# Editing a minibinder against LptA

The target is the lipopolysaccharide export protein LptA from Saezia sanguinis: MQTVFSRFFIYAAKQIPVITLLCLMSFSSWAANDDAKQPIHIEADRMQYDNANKVSRFFGNVVASQGSLTIRAAQMDVRQVASGHQLGVAIGSAQHRAYFRQNRDNTNEYIEGEAIRLEYDSRTTTLKLVGDATIRRYRGTELWDQSSGGVITYNDTTSFFTVESGPNSSSASGRMTMVLTPEPND

The starting binder has 66 residues: MKFKYKFDEEDFLELYDEAIDSLDEEQLDELFEYMFRVSNEGLSYDEVLDKIVEIMLKLLEEAEEQ

Predicted starting complex, target first:
């Protein structure tokens, strides 16, 4: 009869702003990530399809995956455009922002993020986090950095991302913020 | 414009739901192309939201006139 519920209340305590620059991470995994080539799998409580407008709508505990890329949302809309590419919109609930996670191939690193809304373009492999947006990078279980802003653009093939200003829960000013985790003791 | 109401994401989502239900394929193509393009323009969140809401309102008005 053991509980680990205190884990949810510890997130803020690990925000130590000591600048260990991105150069400690020093590599890009652009060549190692094949997720965009994998089939897309979507699970939901309910689905409806509008053939005339080519829109599939998924409702209730929606989970989409493509290789190691996982997106979780309350609602997801997928539209095939005339060029044959897929455009996706994932929408959070009042209680839970829309969420993504992706492992970086050939590493023990992963990236996760969340926002009120996610927009995915399969042609450019670009995921946009819109509204109250946060992205976090991990090595193993260790948080390496966290960035927050109003809009975050993330490429799921190259792992490149940008952060733009706007409302978010971690910044009263509305400006983007970044927190770097200090290097462990050596 | 001092009288313009600033839309938040909840207002956007309500209007977005209406747009999915009301617009035809050609209008949805225009909306989705615009929505995904404007978020690439390096604009702030508020600017992106305002621009998308504006086009949704325009397209919905056009759909009613049909």
């Amino acid at each position: 009869m053991q509980t680990v519920f205190s884990r949810f209340f510890i997130y803020a305590a690990k925000q130590i702003p000591v600048i260990t620059l991105l150069c400690l991470m020093s590599f890009s995994s652009w060549a190692a990530n094949d997720d965009a080539k994998q089939p897309i799998h979507i699970e939901a409580d309910r689905m409806q399809y509008d053939n005339a407008n080519k829109v599939s709508r998924f409702f209730g505990n929606v989970v989409a995956s493509q290789g190691s890329l996982t997106i979780r949302a309350a609602q997801m809309d997928v539209r095939q455009v005339a060029s044959g590419h897929q455009l996706g919109v994932a929408i959070g609930s009042a209680q839970h922002r829309a969420y993504f996670r992706q492992n970086r191939d050939n590493t023990n690193e992963y990236i996760e993020g969340e926002a009120i809304r996610l927009e995915y373009d399969s042609r450019t492999t670009t995921l946009k986090l819109v509204g109250d947006a946060t992205i976090r990078r991990y090595r193993g279980t260790e948080l390496w950095d966290q960035s927050s802003g109003g809009v975050i653009t993330y490429n799921d093939t190259t792992s490149f991302f940008t952060v733009e200003s706007g409302p978010n829960s971690s910044s009263a000013s509305g400006r983007m913020t970044m927190v770097l985790t200090p290097e462990p003791n050596d | 414009m001092k009288f313009k109401y600033k839309f938040d994401e909840e207002d956007f989502l309500e209007l977005y739901d209406e747009a999915i239900d009301s617009l035809d394929e050609e209008q949805l193509d225009e909306l989705f192309e615009y929505m995904f393009r404007v978020s690439n323009e390096g604009l702030s969140y508020d600017e992106v939201l305002d621009k998308i809401v504006e086009i949704m309102l325009k397209l919905l008005e056009e759909a009613e006139e049909q």

The binder's three helices meet LptA's strands and adjoining loops, where hydrophobic L87, V89, I91 and V130 mingle with charged R57, R79, R117 and K128. Every structure and binding outcome here is a computed prediction, not a measurement. Each step edits the baseline, the best binder so far.

## L28R

L28, in helix 2, rests against target N53. How does L28R compare with the baseline?

Its predicted affinity falls far short, and no reliable pose emerges. Arginine may be unwelcome so near target R79.

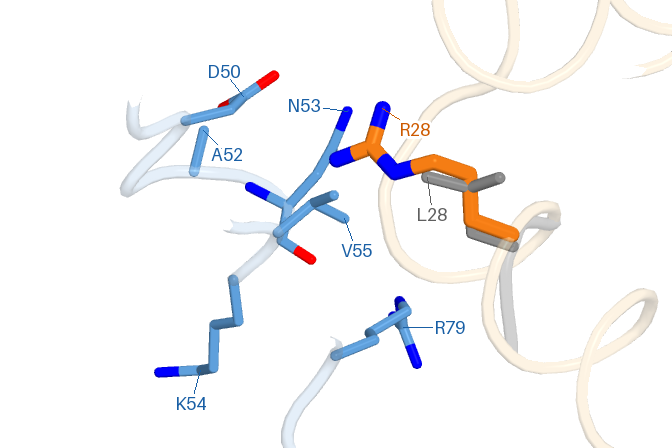
L28R overlaid on the earlier pose near target N53 and R79, with the old side chain gray, the new orange and target residues blue. Each close-up shows one of several predicted models, with close polar atoms joined by dashes; the description keeps to bonds found in a majority of the models.

## S44P

Loop residue S44 grazes target S165. What does S44P do to complex formation?

It is predicted to change little, so the baseline stays. Proline grazes S165 too, suggesting this peripheral side chain contributes little.

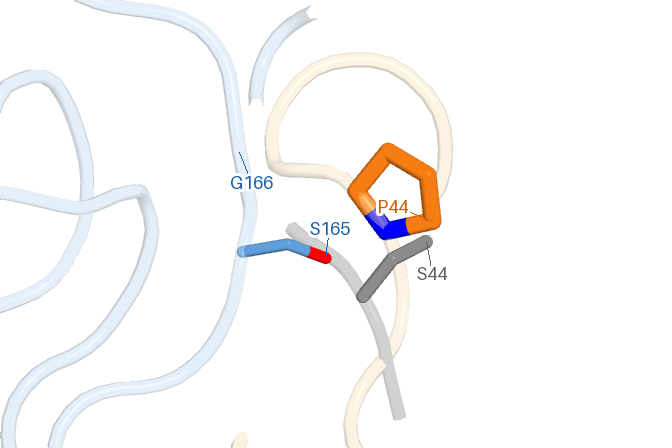
S44P beside target S165 and G166.

## L23D

L23, in a loop, hydrogen-bonds to target N53 through its backbone. How would you rate L23D?

Very harmful, most likely: the model cannot place the binder confidently. Aspartate keeps the backbone, so leucine's side chain may help shape the loop.

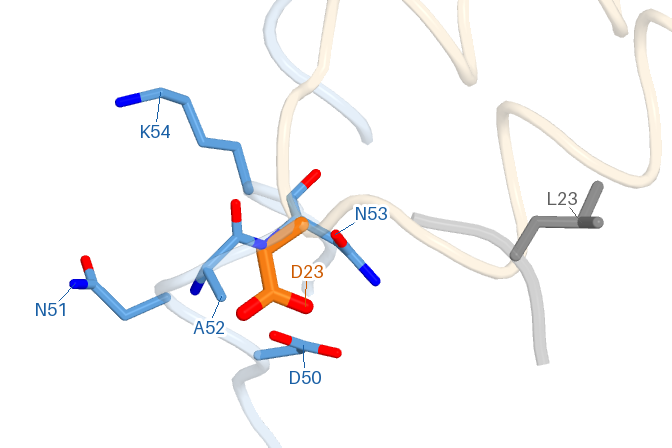
L23D overlaid on the earlier pose near target A52 and N53.

## F36E

F36, in helix 2, lies across target L87, V89, E119, Y120 and D121. Would F36E strengthen binding?

No, predicted binding weakens greatly, leaving no dependable pose. Glutamate probably sacrifices hydrophobic packing while bringing negative charge toward two acids.

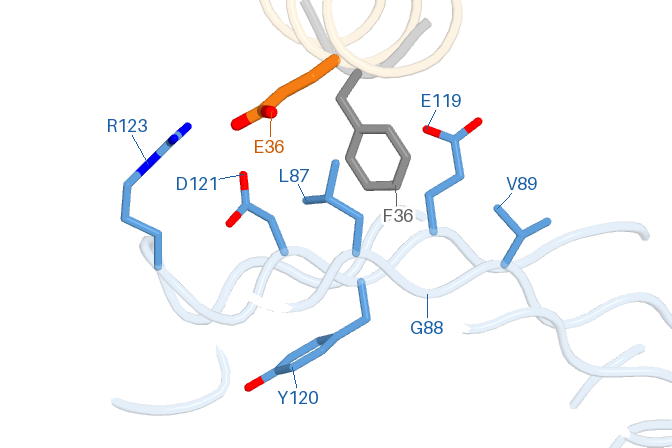
F36E overlaid on the earlier pose near target L87, V89, E119 and D121.

## D17E and D29Q

D17 in helix 1 and D29 in helix 2 form salt bridges with target R57 and R79, respectively. How does D17E with D29Q compare?

The pair is predicted to bind far worse, with its placement uncertain. One edit lengthens an acid and the other removes a charge; either could be responsible.

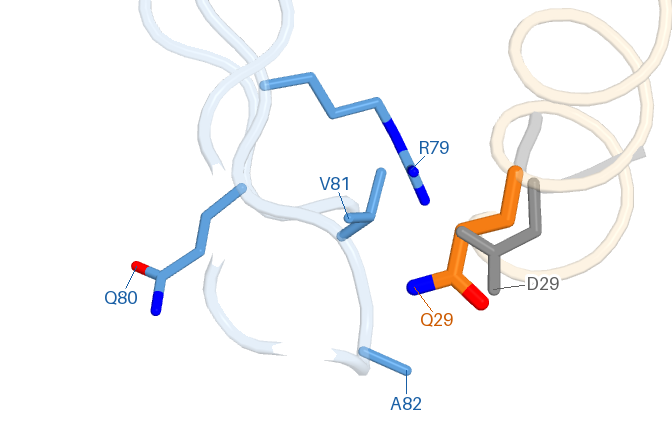
D29Q overlaid on the earlier pose near target R79 and V81.

## Y16M and Y45L

Y16, in helix 1, hydrogen-bonds to target D77 and touches V89 and I91. Y45, in helix 3, covers target V130, G131, G150, V151 and P167 and pairs backbones with S165. How do Y16M and Y45L affect complex formation?

The prediction strongly disfavors it and offers no trustworthy pose. Losing two broad rings plausibly costs packing, though their shares cannot be separated.

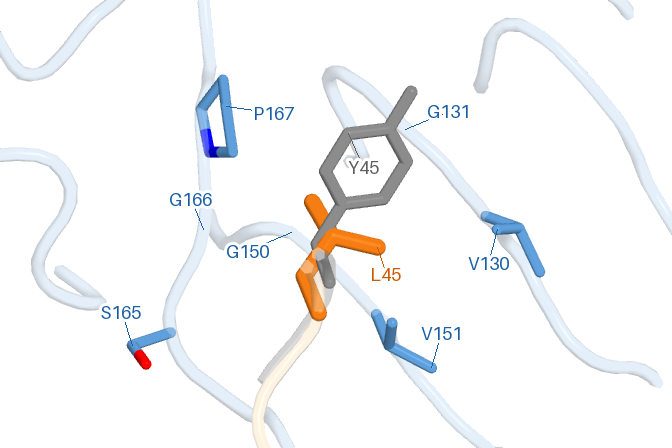
Y45L overlaid on the earlier pose near target V130, V151 and P167.

## D17N

Binder D17 pairs with the charge of target R57. How does D17N rate?

Beneficial, most likely, and it becomes the baseline. Asparagine hydrogen-bonds to both target R57 and Q75. An amide can donate as well as accept hydrogen bonds, which may suit these partners.

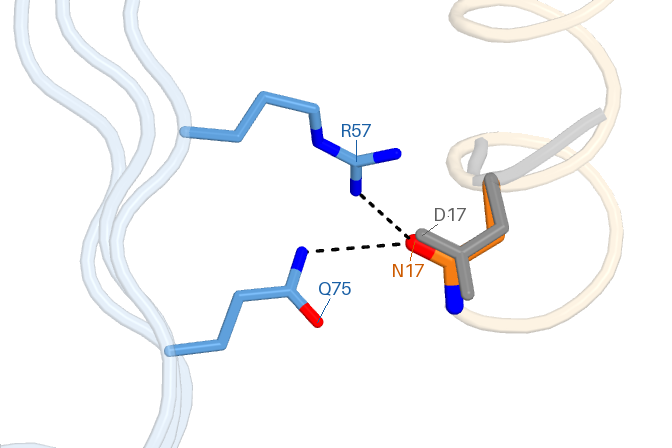
D17N with target R57 and Q75.

## D29S and Y45W

D29 bridges to target R79, while Y45 covers the patch around target V130 and P167. Would D29S with Y45W bind more strongly?

No, modelled binding is much weaker and the pose unresolved. The missing charge, the larger ring or both may be to blame.

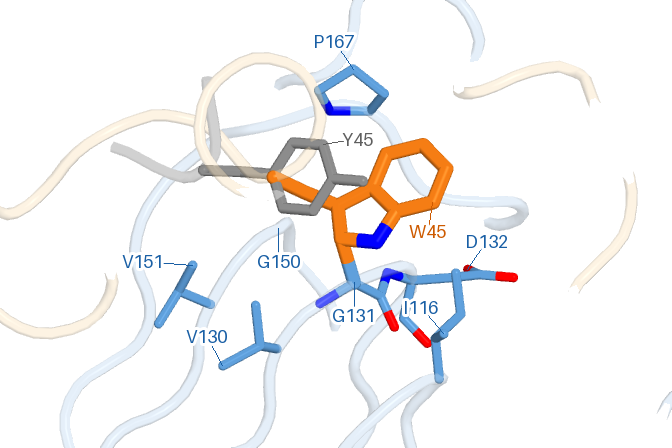
Y45W near target V130, V151 and P167.

## E33Y and V48Q

Neither E33 in helix 2 nor V48 in helix 3 touches the target consistently. How does E33Y with V48Q compare?

It outperforms the baseline in predicted affinity, and both edits are kept. Q48 reaches target V151, Y33 makes no lasting contact, and binder N40 loses its hydrogen bond to target K128. Glutamine's reach may help, but neither edit is tested alone.

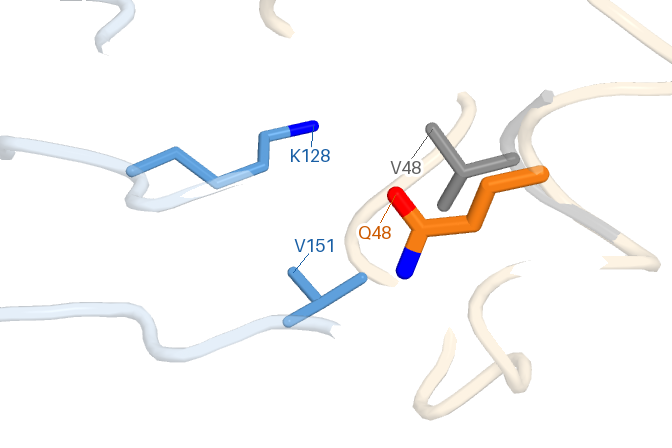
V48Q with target K128 and V151.

## F12W

F12, in helix 1, leans on target R117. What does F12W mean for complex formation?

It is predicted to be favored, so W12 joins the baseline. Tryptophan also leans on R117, while binder F32 loses touch with target V89. The larger ring may offer arginine a better surface.

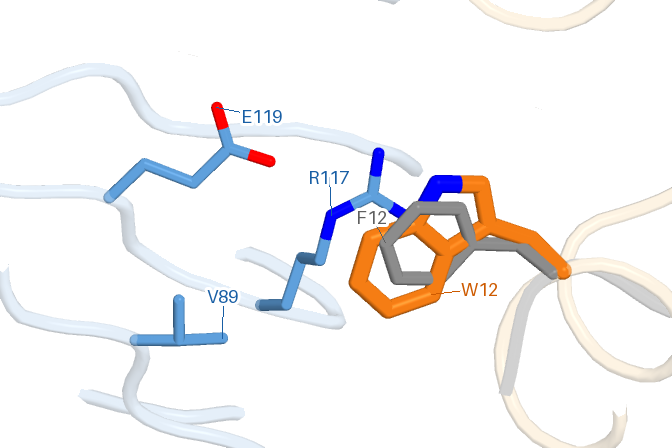
F12W near target R117 and E119, with the old binder overlaid on the new pose.

## N40D

Loop residue N40 now only brushes target K128. What rating does N40D deserve?

Harmful, most likely. Aspartate forms a salt bridge with K128, but binder Q48 loses the hydrogen bond it makes to that lysine in the baseline. The exchange may be a poor one.

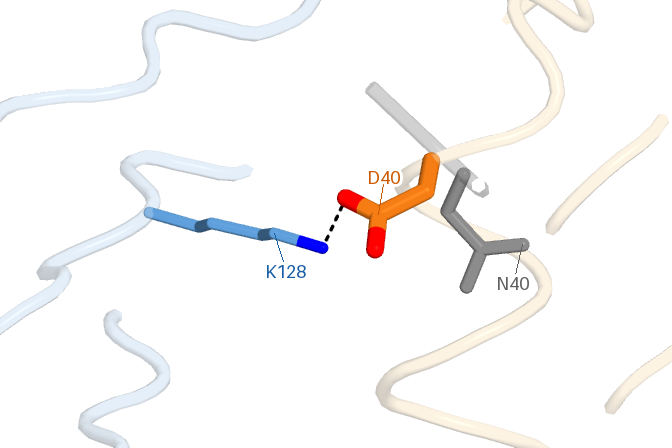
N40D beside target K128.

## G42D

G42, in the same loop, skims target E164. Would G42D tighten binding?

No, it is expected to weaken sharply. Aspartate sits close to E164, and binder M35 loses its backbone hydrogen bond to target K128. Charge repulsion probably adds to the cost of replacing a flexible glycine.

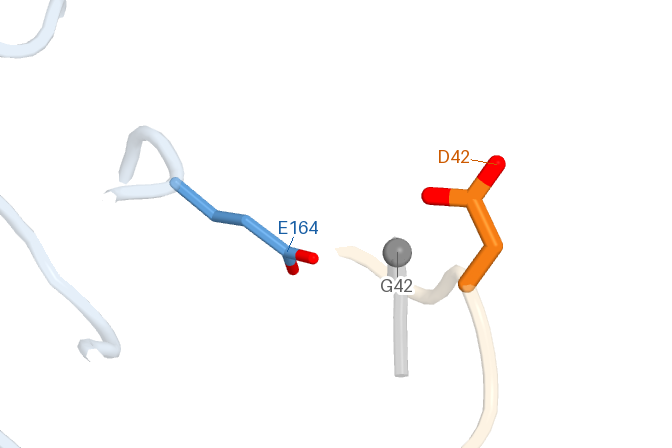
G42D beside target E164.

## L23Y

L23 meets target N53 through its backbone. Where does L23Y stand against the baseline?

Far below it in predicted affinity. The backbone bond survives, but the binder shifts: E9 leaves target I116 and R117, and Y16 leaves target V89, despite new contacts elsewhere. As with aspartate, the loop seems to need leucine's shape.

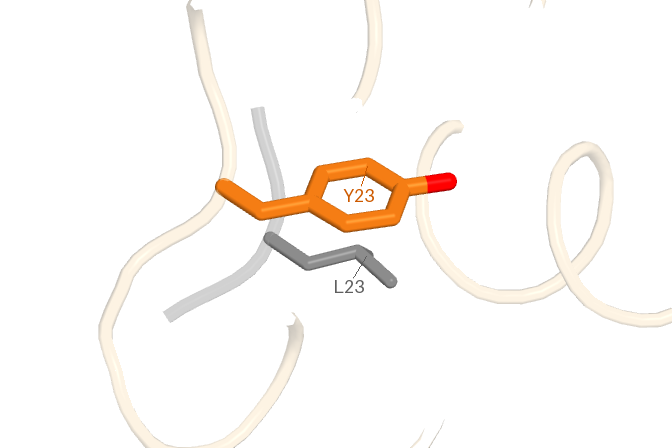
L23Y, with no target residue close enough to draw.

## Y16V

Y16 hydrogen-bonds to target D77 and nestles against it, V89 and I91. How does Y16V affect complex formation?

It is predicted to be heavily disfavored, with no convincing pose. Valine lacks both the hydroxyl and the reach, and probably leaves a gap.

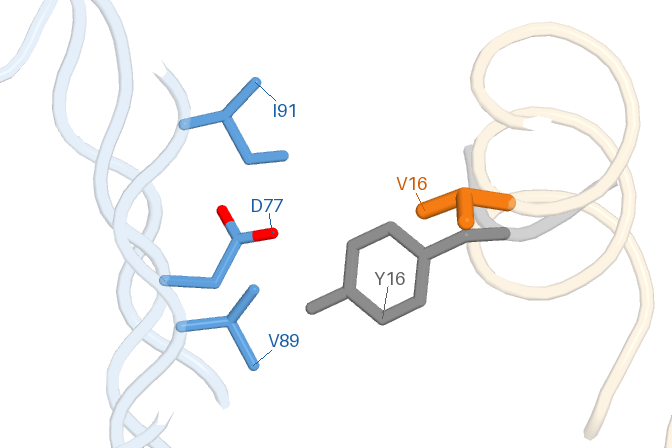
Y16V overlaid on the earlier pose near target D77, V89 and I91.

## L28I

L28 sits against target N53. How would you rate L28I?

Neutral, most likely, so leucine stays. Isoleucine touches target N53 and R79, while nearby backbone hydrogen bonds rearrange. A similar hydrophobic residue seems acceptable where arginine is not.

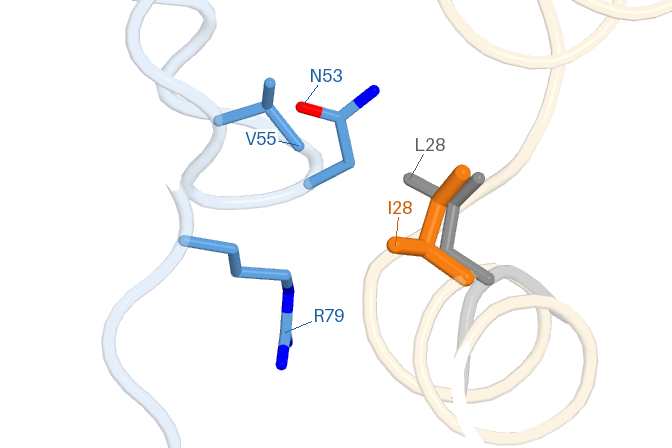
L28I with target N53, V55 and R79.

## G42Y

G42 lies just within reach of target E164. Would G42Y improve binding?

No, predicted binding weakens. Tyrosine reaches target G166 and P167, but the pose moves, breaking the salt bridge from binder E9 to target R117 and again M35's bond to target K128. Both replacements suggest this loop prefers glycine.

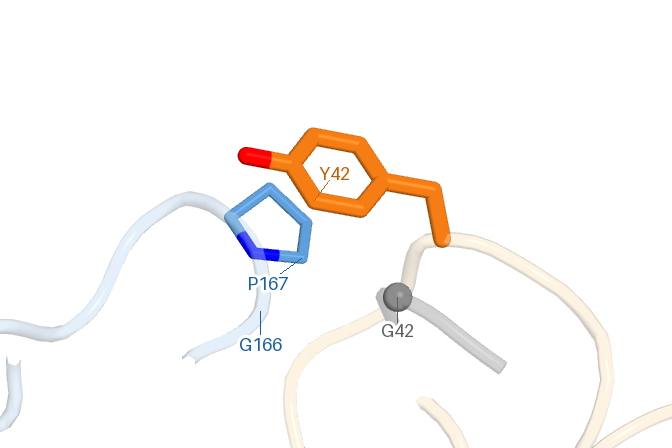
G42Y near target G166 and P167, with the old binder overlaid on the new pose.

## F7Y and R37G

Loop residues F7 and R37 have no persistent target contacts. How does F7Y with R37G compare?

Its predicted affinity is far lower, and its pose uncertain. Interface contacts do not explain this; either edit might disturb the binder's fold.

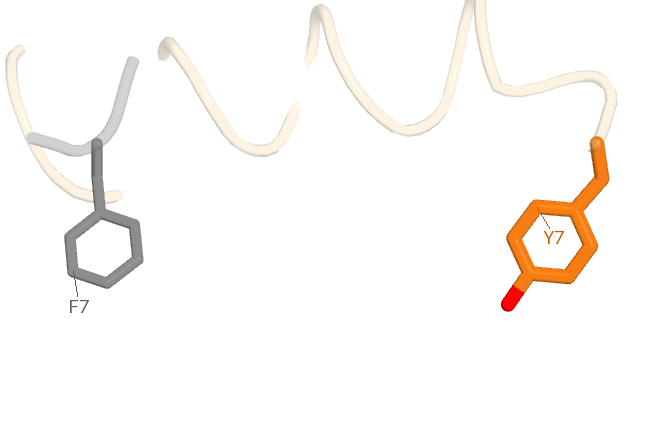
F7Y overlaid on the earlier pose, with no target residue close enough to draw.

## D29Y

D29 forms a salt bridge with target R79. What happens to complex formation with D29Y?

It is predicted to suffer badly, and no credible pose remains. The lost charge is a likely cause, consistent with the paired edits that put glutamine or serine here.

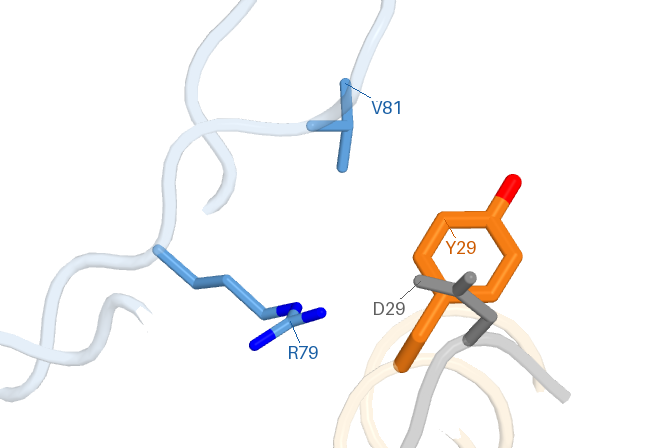
D29Y near target R79 and V81.

## The resulting design

The best design carries F12W, D17N, E33Y and V48Q: MKFKYKFDEEDWLELYNEAIDSLDEEQLDELFYYMFRVSNEGLSYDEQLDKIVEIMLKLLEEAEEQ

It is predicted to bind far better than the start, with a confidently modelled interface.

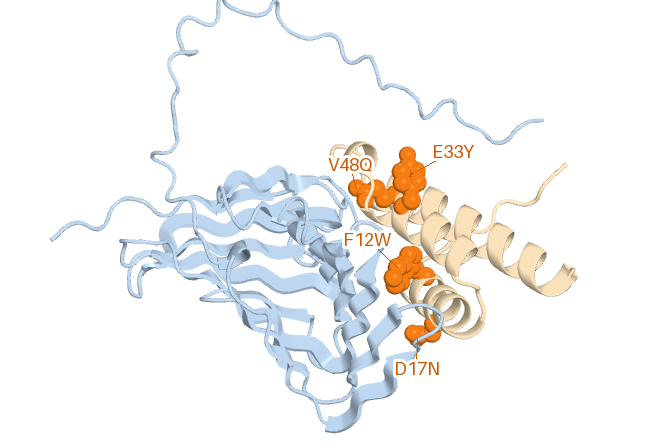
The final complex, with the target pale blue, the binder pale orange and changed side chains as orange spheres.

## What LptA wants from a binder

The predictions favor aromatic side chains across the strands: binder W12 on target R117, Y16 by target D77, V89 and I91, and F36 over target L87. Binder Y45 covers the patch around target V130, though it is only ever edited alongside another residue.

Among polar contacts, they favor asparagine at binder position 17 for target R57 and Q75, and aspartate at 29 for target R79. Binder Q48 bonds to target K128, but any credit is shared with Y33. Elsewhere in the binder, they favor leucine at 23, leucine or isoleucine at 28, and glycine at 42, while 44 tolerates proline.

They argue against shrinking Y16, placing arginine at 28, or putting acids at 36 and 42, near the target's own. An added contact is no guarantee either: D40's salt bridge and Y42's packing each come with losses elsewhere and weaker predicted binding.